# Tuning a minibinder against a FeoA-like protein

The target is a ferrous iron transporter FeoA-like domain-containing protein from Pseudomonadota.

Target sequence: MFGQQGLSHHVGHEPPTMSSPPVKGFPLMMADEGAHLRIVALHGGKGLTTRLTELGLNVGSEVRVLQRQGGGLLIARGESRIALGGGMAAKIQVAPLG

Starting binder: SEEDEDDELNFEDLRRIVLFIEEKIKEYGEDYIEQLPSKKNFIEIVDDFMKRNSKKYKKFAIKFRRRLRKAKSILEQLKILKEFMKEYEKEEEQ

Here is the predicted structure of the unmutated complex.
């Protein structure tokens, strides 16, 4: 709550860096191995969204990419390891945890 | 219903990926694109798409897959993918 006045006034002086793109999210399919991410959106139909919810993959969930499996991914959510096909991974939007 | 296609990477998914990449190029320049997953990962994603949809894209798949495999950079891969998407859209409108 107590921030400096003009919280954005001096942060904008830094040149853009590659470590912190100002995007809302990107497809999980595009994430590198080892990335720590948060789910920000799901673009699947009702059936896929239901399946993801049952796996604990919801908006707000934190995941980590363990390894790539061709066009898909093996990810960790807490203690669970989940294999996602390429289509599923493309429909999950994520952002770096930072 | 079309639940089998819900798990597959489809044209809308590819469009979102392309738009995301283009937005990043616009914001950070072409150097951002070279930081994306390795060339191999991107090729595998598009190759899987073409294989999963081969019945519908059979005429295009061989042509574009061969070009994607020869591409030396992610920028080349993106250009090839955009060409594929334009040809796909023409076929859908007929």
């Amino acid at each position: 709550m107590f921030g400096q006045q003009g919280l954005s006034h001096h942060v904008g002086h830094e040149p853009p860096t590659m470590s912190s793109p100002p995007v809302k999210g990107f497809p999980l399919m595009m994430a590198d191995e080892g990335a720590h991410l948060r789910i920000v959106a799901l673009h699947g139909g009702k059936g896929l969204t239901t399946r993801l919810t049952e796996l604990g993959l919801n908006v707000g969930s934190e995941v980590r990419v363990l390894q790539r499996q061709g066009g898909g991914l093996l990810i960790a959510r807490g203690e669970s390891r989940i294999a996602l096909g390429g289509g599923m991974a493309a429909k999950i939007q994520v952002a770096p945890l930072g | 219903s079309e639940e089998d296609e819900d798990d597959e990477l489809n044209f809308e998914d590819l469009r979102r990926i392309v738009l995301f990449i283009e937005e990043k190029i616009k914001e950070y320049g072409e150097d951002y694109i070279e930081q994306l997953p390795s060339k191999k990962n991107f090729i595998e994603i598009v190759d899987d798409f073409m294989k999963r949809n081969s019945k519908k894209y059979k005429k295009f798949a061989i042509k574009f897959r061969r070009r994607l495999r020869k591409a030396k950079s992610i920028l080349e891969q993106l250009k090839i993918l955009k060409e594929f998407m334009k040809e796909y859209e023409k076929e859908e409108e007929q």

Every structure and binding outcome here is a computed prediction, not a laboratory measurement.

## 1. Phe42Asp

Phe42, in the binder's fourth helix, has no consistent contact with the target. Swapping it for aspartate leaves predicted binding about as it is, so the starting design remains the parent, the best design so far. The binder shifts, and Asp42 rests against target Met30. Binder Ile17 reaches target Met29, while binder Asp6 loses a hydrogen bond, changes that may offset each other.

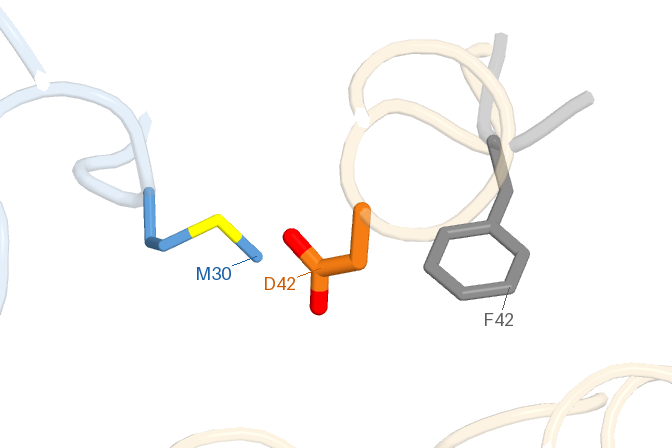
Phe42Asp beside target Met30, with the old binder overlaid on the new pose, the old side chain gray, the new one orange and the target blue. Only one of the repeated predictions is pictured each time, with dashes for its possible hydrogen bonds; some don't hold up in repeat predictions, and the text doesn't count them.

## 2. Phe20Leu

Phe20, in the binder's second helix, leans on target Phe26. The prediction for Phe20Leu: better, making this mutant the parent. Leu20 meets target Pro27 and Gln93 in a shifted pose. Binder Asp7 gains a backbone hydrogen bond with target Gly86, and binder Ile17 reaches target Ala90, though some other hydrogen bonds go. The smaller hydrophobic side chain may let the helix settle more comfortably.

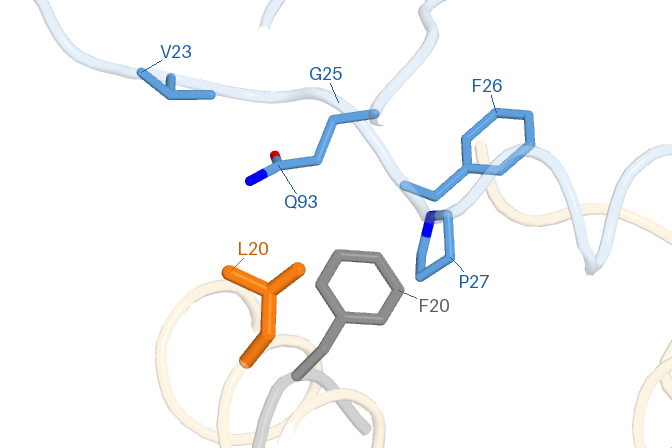
Phe20Leu among target Phe26, Pro27 and Gln93.

## 3. Asn41Asp

Asn41, in the binder's fourth helix, hydrogen-bonds to target Asp32, Arg68 and the Met30 backbone. With Asn41Asp in place, predicted binding is weaker than for the parent. Asp41 forms a salt bridge with target Arg68 but puts a negative charge beside target Asp32. That repulsion, plus the loss of the amide's hydrogen-bond donor, probably outweighs the gain.

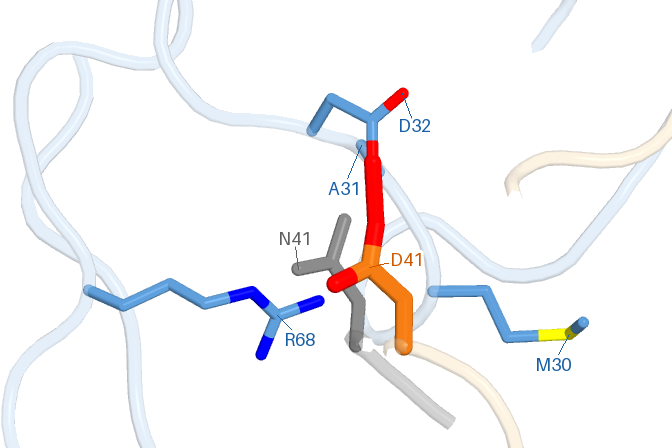
Asn41Asp with target Met30, Asp32 and Arg68.

## 4. Glu2Arg

Glu2, in the binder's first helix, makes no lasting contact with the target. Following Glu2Arg, modelled affinity stays near the parent's. The arginine finds no regular partner either, which is probably why reversing the charge matters so little.

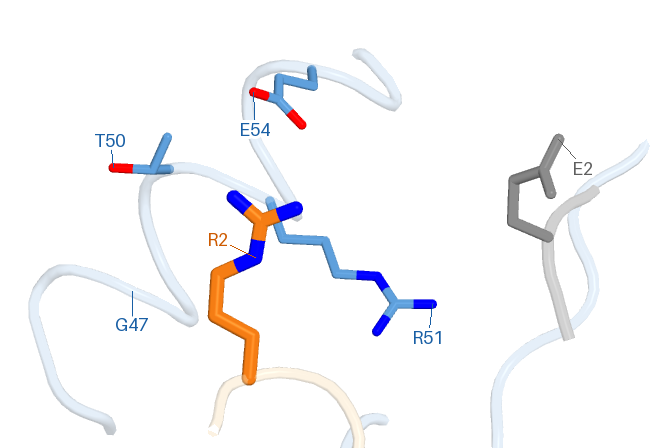
Glu2Arg, overlaid on the new pose, near target Thr50, Arg51 and Glu54.

## 5. Glu44Lys

Glu44, in the binder's fourth helix, forms a salt bridge with target Arg68. Swapping it for lysine neither helps nor hurts computed binding, and the parent stays. Lys44 still lies against that arginine without the charge pairing. The bridge seems dispensable, as surface salt bridges often are when water competes for the charges.

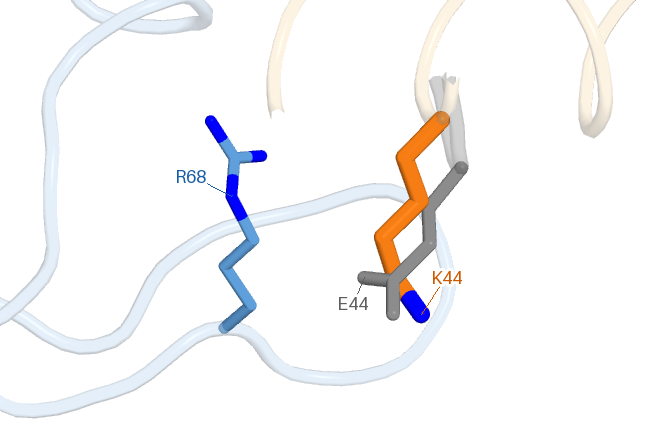
Glu44Lys next to target Arg68.

## 6. Pro37Glu

Pro37 sits in a binder loop, nestled against target Phe26, Met30 and Ala31. With Pro37Glu, predicted binding goes down sharply. Glu37 finds no stable contact, the binder moves, and its Asp7 loses the backbone bond to target Gly86. A flexible, charged side chain is probably a poor substitute for a rigid ring on this nonpolar patch.

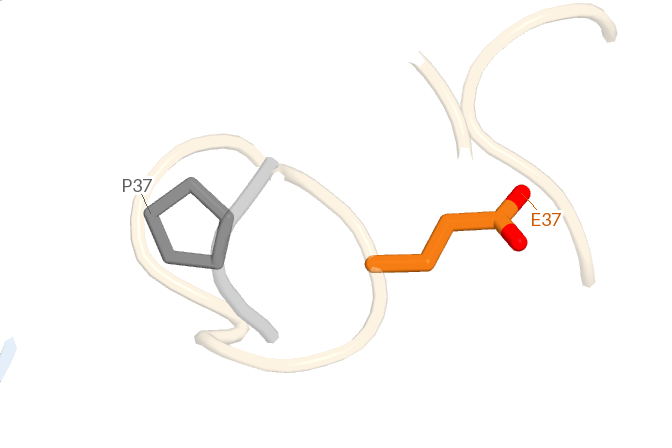
Pro37Glu, overlaid on the new pose, with no target residue near enough to draw.

## 7. Asp6Leu

In the parent, Asp6 of the first helix only grazes target Met88. Asp6Leu strengthens predicted binding and is carried forward. Leu6 tucks against target Leu48, Arg51, Met88 and Lys91, and its backbone hydrogen-bonds to that of Met88. Leucine likely suits this site because the long carbon stems of arginine and lysine extend the greasy surface offered by their nonpolar neighbours.

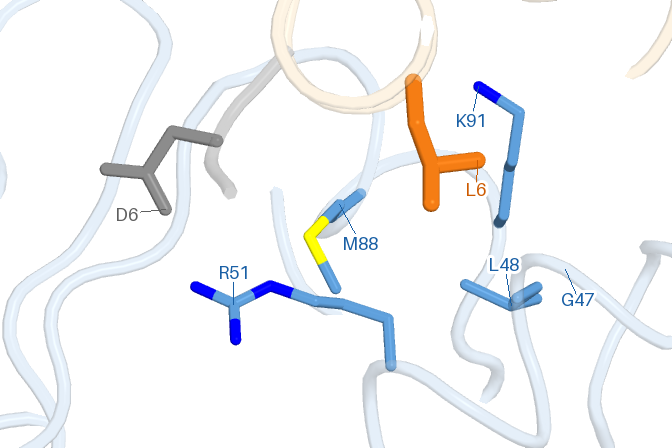
Asp6Leu, overlaid on the new pose, among target Leu48, Arg51, Met88 and Lys91.

## 8. Asp13Tyr

Asp13, in the binder's second helix, touches target Ala90 and forms a salt bridge with target Lys91. The computed verdict on Asp13Tyr: far worse. Tyr13 lies against the lysine but cannot balance its charge, and binder Arg16 loses contact with target His43. This charge pair may matter more than the one at binder Glu44, although tyrosine's bulk could also be to blame.

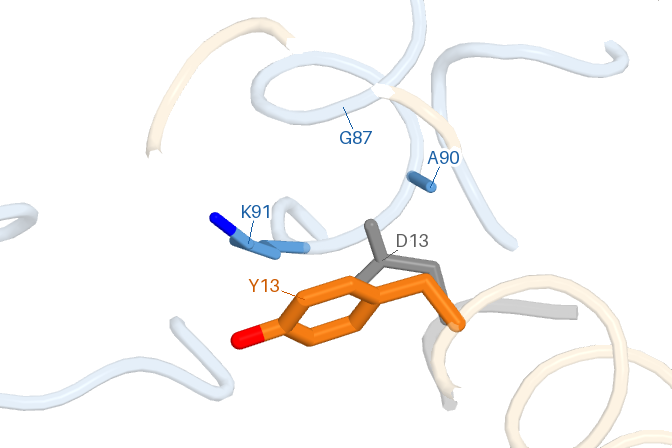
Asp13Tyr with target Gly87, Ala90 and Lys91.

## 9. Glu8Tyr

Glu8, in the loop after the binder's first helix, just brushes target Gly87. With Glu8Tyr in place, modelled binding is stronger, and this mutant becomes the parent. Tyr8 itself only skims target Gly86 and Gly87, so its own contacts do not explain the gain.

The benefit may be indirect. Binder Glu5 and Leu6 gain backbone hydrogen bonds to target Lys91 and Gly87, respectively, and binder Leu9 reaches target Ala90, though binder Asp7 gives up some contacts.

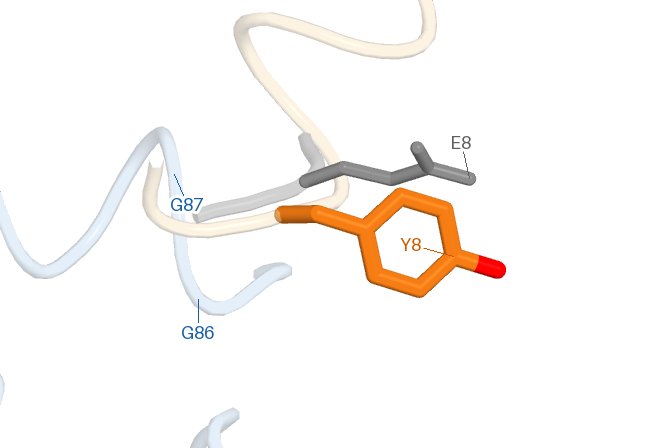
Glu8Tyr beside target Gly86 and Gly87.

## 10. Tyr32Ile

Tyr32, in the binder's third helix, hydrogen-bonds to the backbone of target Gly25. Following Tyr32Ile, predicted affinity decreases greatly. Shorter and lacking a hydroxyl, isoleucine no longer engages the target. Binder Pro37 also loses touch with target Ala31, and binder Ser38 loses its bond to target Asp32, suggesting that the tyrosine helps seat the neighbouring loop.

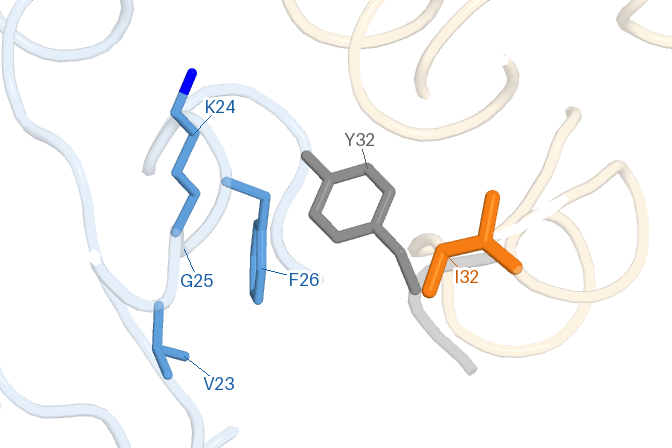
Tyr32Ile along target Val23, Lys24, Gly25 and Phe26.

## 11. Leu9Phe

Leu9, in the loop before the binder's second helix, rests on target Met29 and Ala90. Swapping it for phenylalanine hurts predicted binding. Phe9 keeps those partners and adds target Gly86, but the backbone bonds that binder Glu5 and Leu6 recently gained disappear. The larger ring may nudge that stretch of chain out of position.

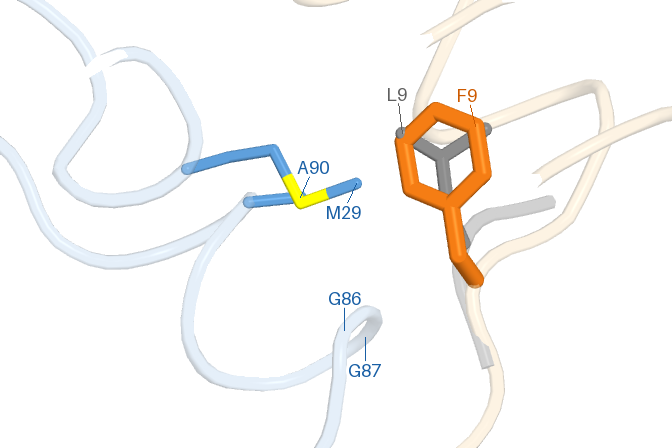
Leu9Phe with target Met29, Gly86 and Ala90.

## 12. Pro37Asp

The binder's loop residue Pro37 still contacts target Phe26, Met30 and Ala31 in the parent. With Pro37Asp, computed binding drops steeply. Asp37 has no dependable partner, the pose changes, and binder Leu9 and Ile17 come away from target Ala90. As with glutamate, the likely problem is trading a compact nonpolar ring for a charge that prefers water.

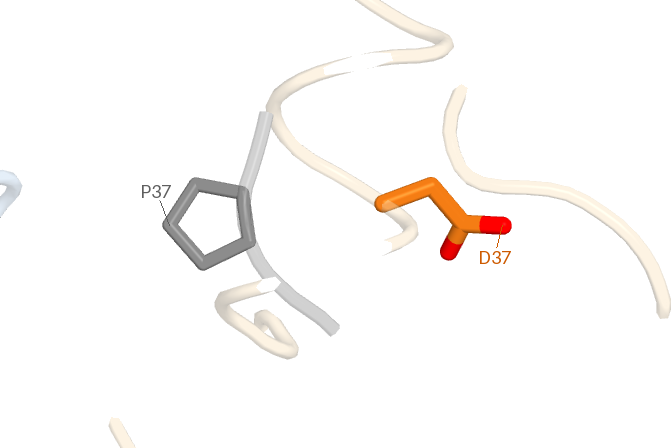
Pro37Asp, overlaid on the new pose, with no target residue within drawing range.

## 13. Asn41Phe

The parent's Asn41, in the fourth helix, hydrogen-bonds to target Asp32 and the Met30 backbone, and touches target Arg68. Asn41Phe greatly weakens predicted binding. Phe41 lies against target Met29 and Met30, but its ring cannot replace the hydrogen bonds. Together with the aspartate mutant, this suggests that the site needs a small, neutral hydrogen-bond donor.

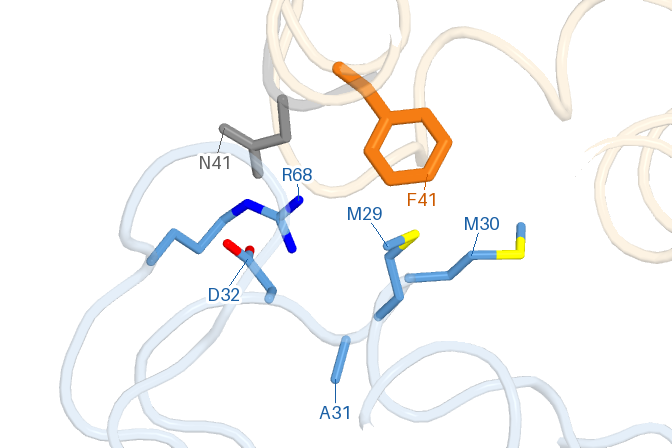
Asn41Phe among target Met29, Met30, Asp32 and Arg68.

## 14. Pro37Tyr

Here tyrosine replaces the binder's loop proline, which sits against target Phe26, Met30 and Ala31. The predicted call on Pro37Tyr: much worse. Tyr37 retains only Met30, the binder shifts, and its Tyr32 loses the bond to target Gly25. Since an uncharged replacement also fares badly, proline's shape and its restraint on the backbone are probably what count.

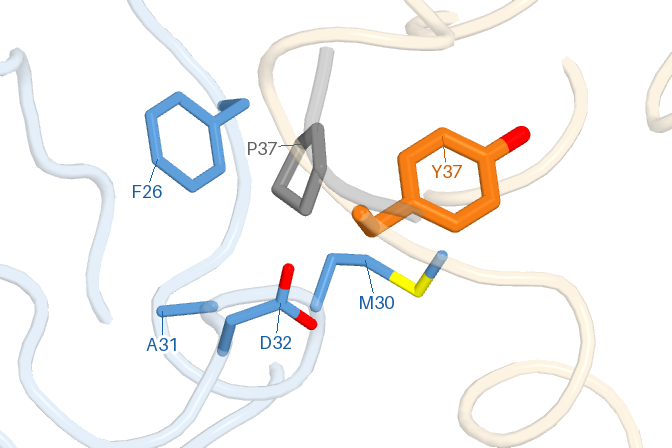
Pro37Tyr with target Phe26, Met30, Ala31 and Asp32.

## 15. Ile45Val

Ile45, in the binder's fourth helix, contacts target Met29 and Met30. With Ile45Val in place, expected binding is about the same as for the parent, which is kept. Valine, a carbon shorter, holds on to Met29 alone. The reach to Met30 may be expendable because binder Pro37 and Asn41 also cover it.

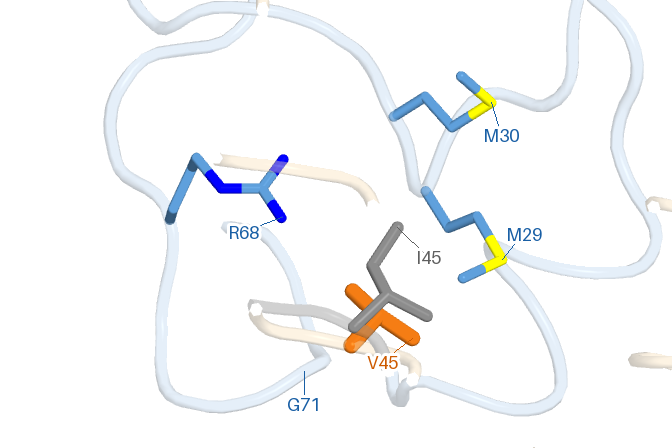
Ile45Val near target Met29, Met30, Arg68 and Gly71.

## 16. Asp48Glu

Asp48, farther along the same binder helix, touches target Gly71. Following Asp48Glu, predicted affinity is essentially maintained, and the parent is unchanged. The longer acid also reaches target Gly70, and binder Gln35 picks up contacts with target Lys24, but these additions apparently contribute little.

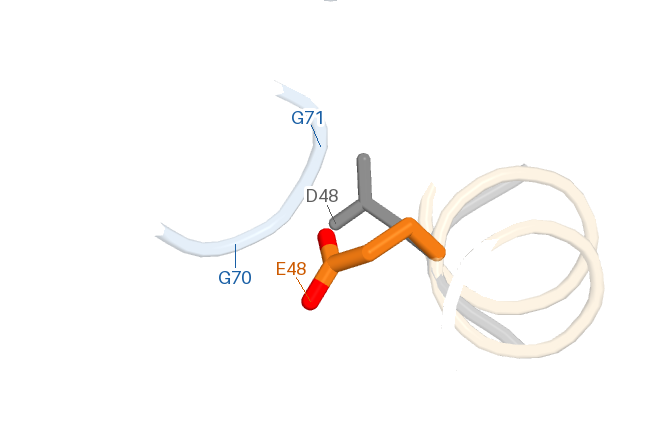
Asp48Glu, overlaid on the new pose, beside target Gly70 and Gly71.

## 17. Gln35Met

Gln35, in the binder's third helix, leans on target Val23. Swapping it for methionine helps modelled binding, and the change is kept. Met35 lies against target Lys24, Phe26 and Pro96, while binder Leu20 regains contact with target Pro27. A flexible nonpolar chain probably fits these rings and the lysine's stem better than a polar amide does.

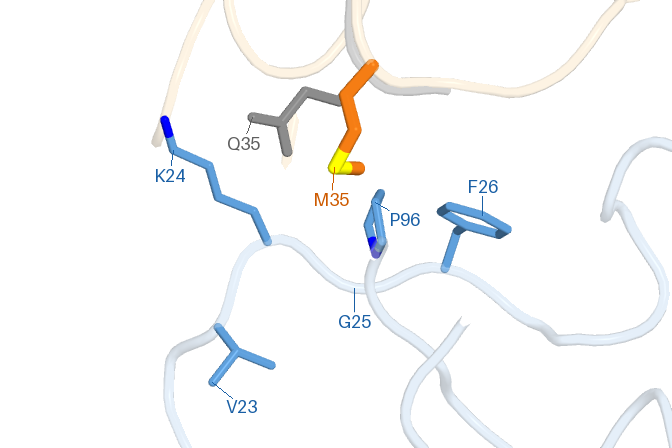
Gln35Met among target Val23, Lys24, Phe26 and Pro96.

## What this target wants from a binder

The best design is Asp6Leu/Glu8Tyr/Phe20Leu/Gln35Met. It is predicted to bind far better than the starting binder, with a confidently modelled interface.

Final binder: SEEDELDYLNFEDLRRIVLLIEEKIKEYGEDYIEMLPSKKNFIEIVDDFMKRNSKKYKKFAIKFRRRLRKAKSILEQLKILKEFMKEYEKEEEQ

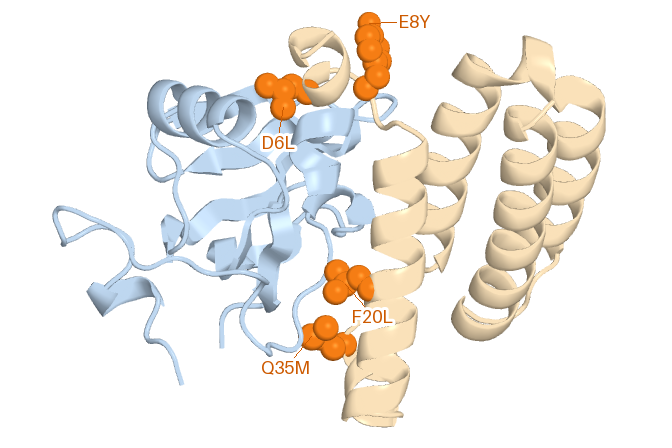
The final complex, with the target pale blue, the binder pale orange and the swapped side chains as orange spheres.

The predictions favor medium-sized nonpolar side chains at several binder positions: Leu6 against target Leu48 and Met88, Leu9 against target Met29 and Ala90, Leu20 against target Pro27, and Met35 against target Phe26 and Pro96. They also favor tyrosine at binder position 8, perhaps because it helps the nearby backbone pair with the target around Gly87.

Other binder positions appear to need specific chemistry. These are Pro37 on the target's Phe26, Met30 and Ala31 patch, Tyr32 bonding to the target's Gly25 backbone, Asn41 bonding to target Met30 and Asp32, and a small acid at 13 facing target Lys91. Binder positions 2, 42, 44, 45 and 48 each tolerate the swap tried there.

For predicted binding, the things to avoid in the binder are replacing Pro37, removing the hydrogen-bonding groups at 13, 32 or 41, placing an acid at 41 beside target Asp32, and using phenylalanine at 9 or 20 where leucine fits.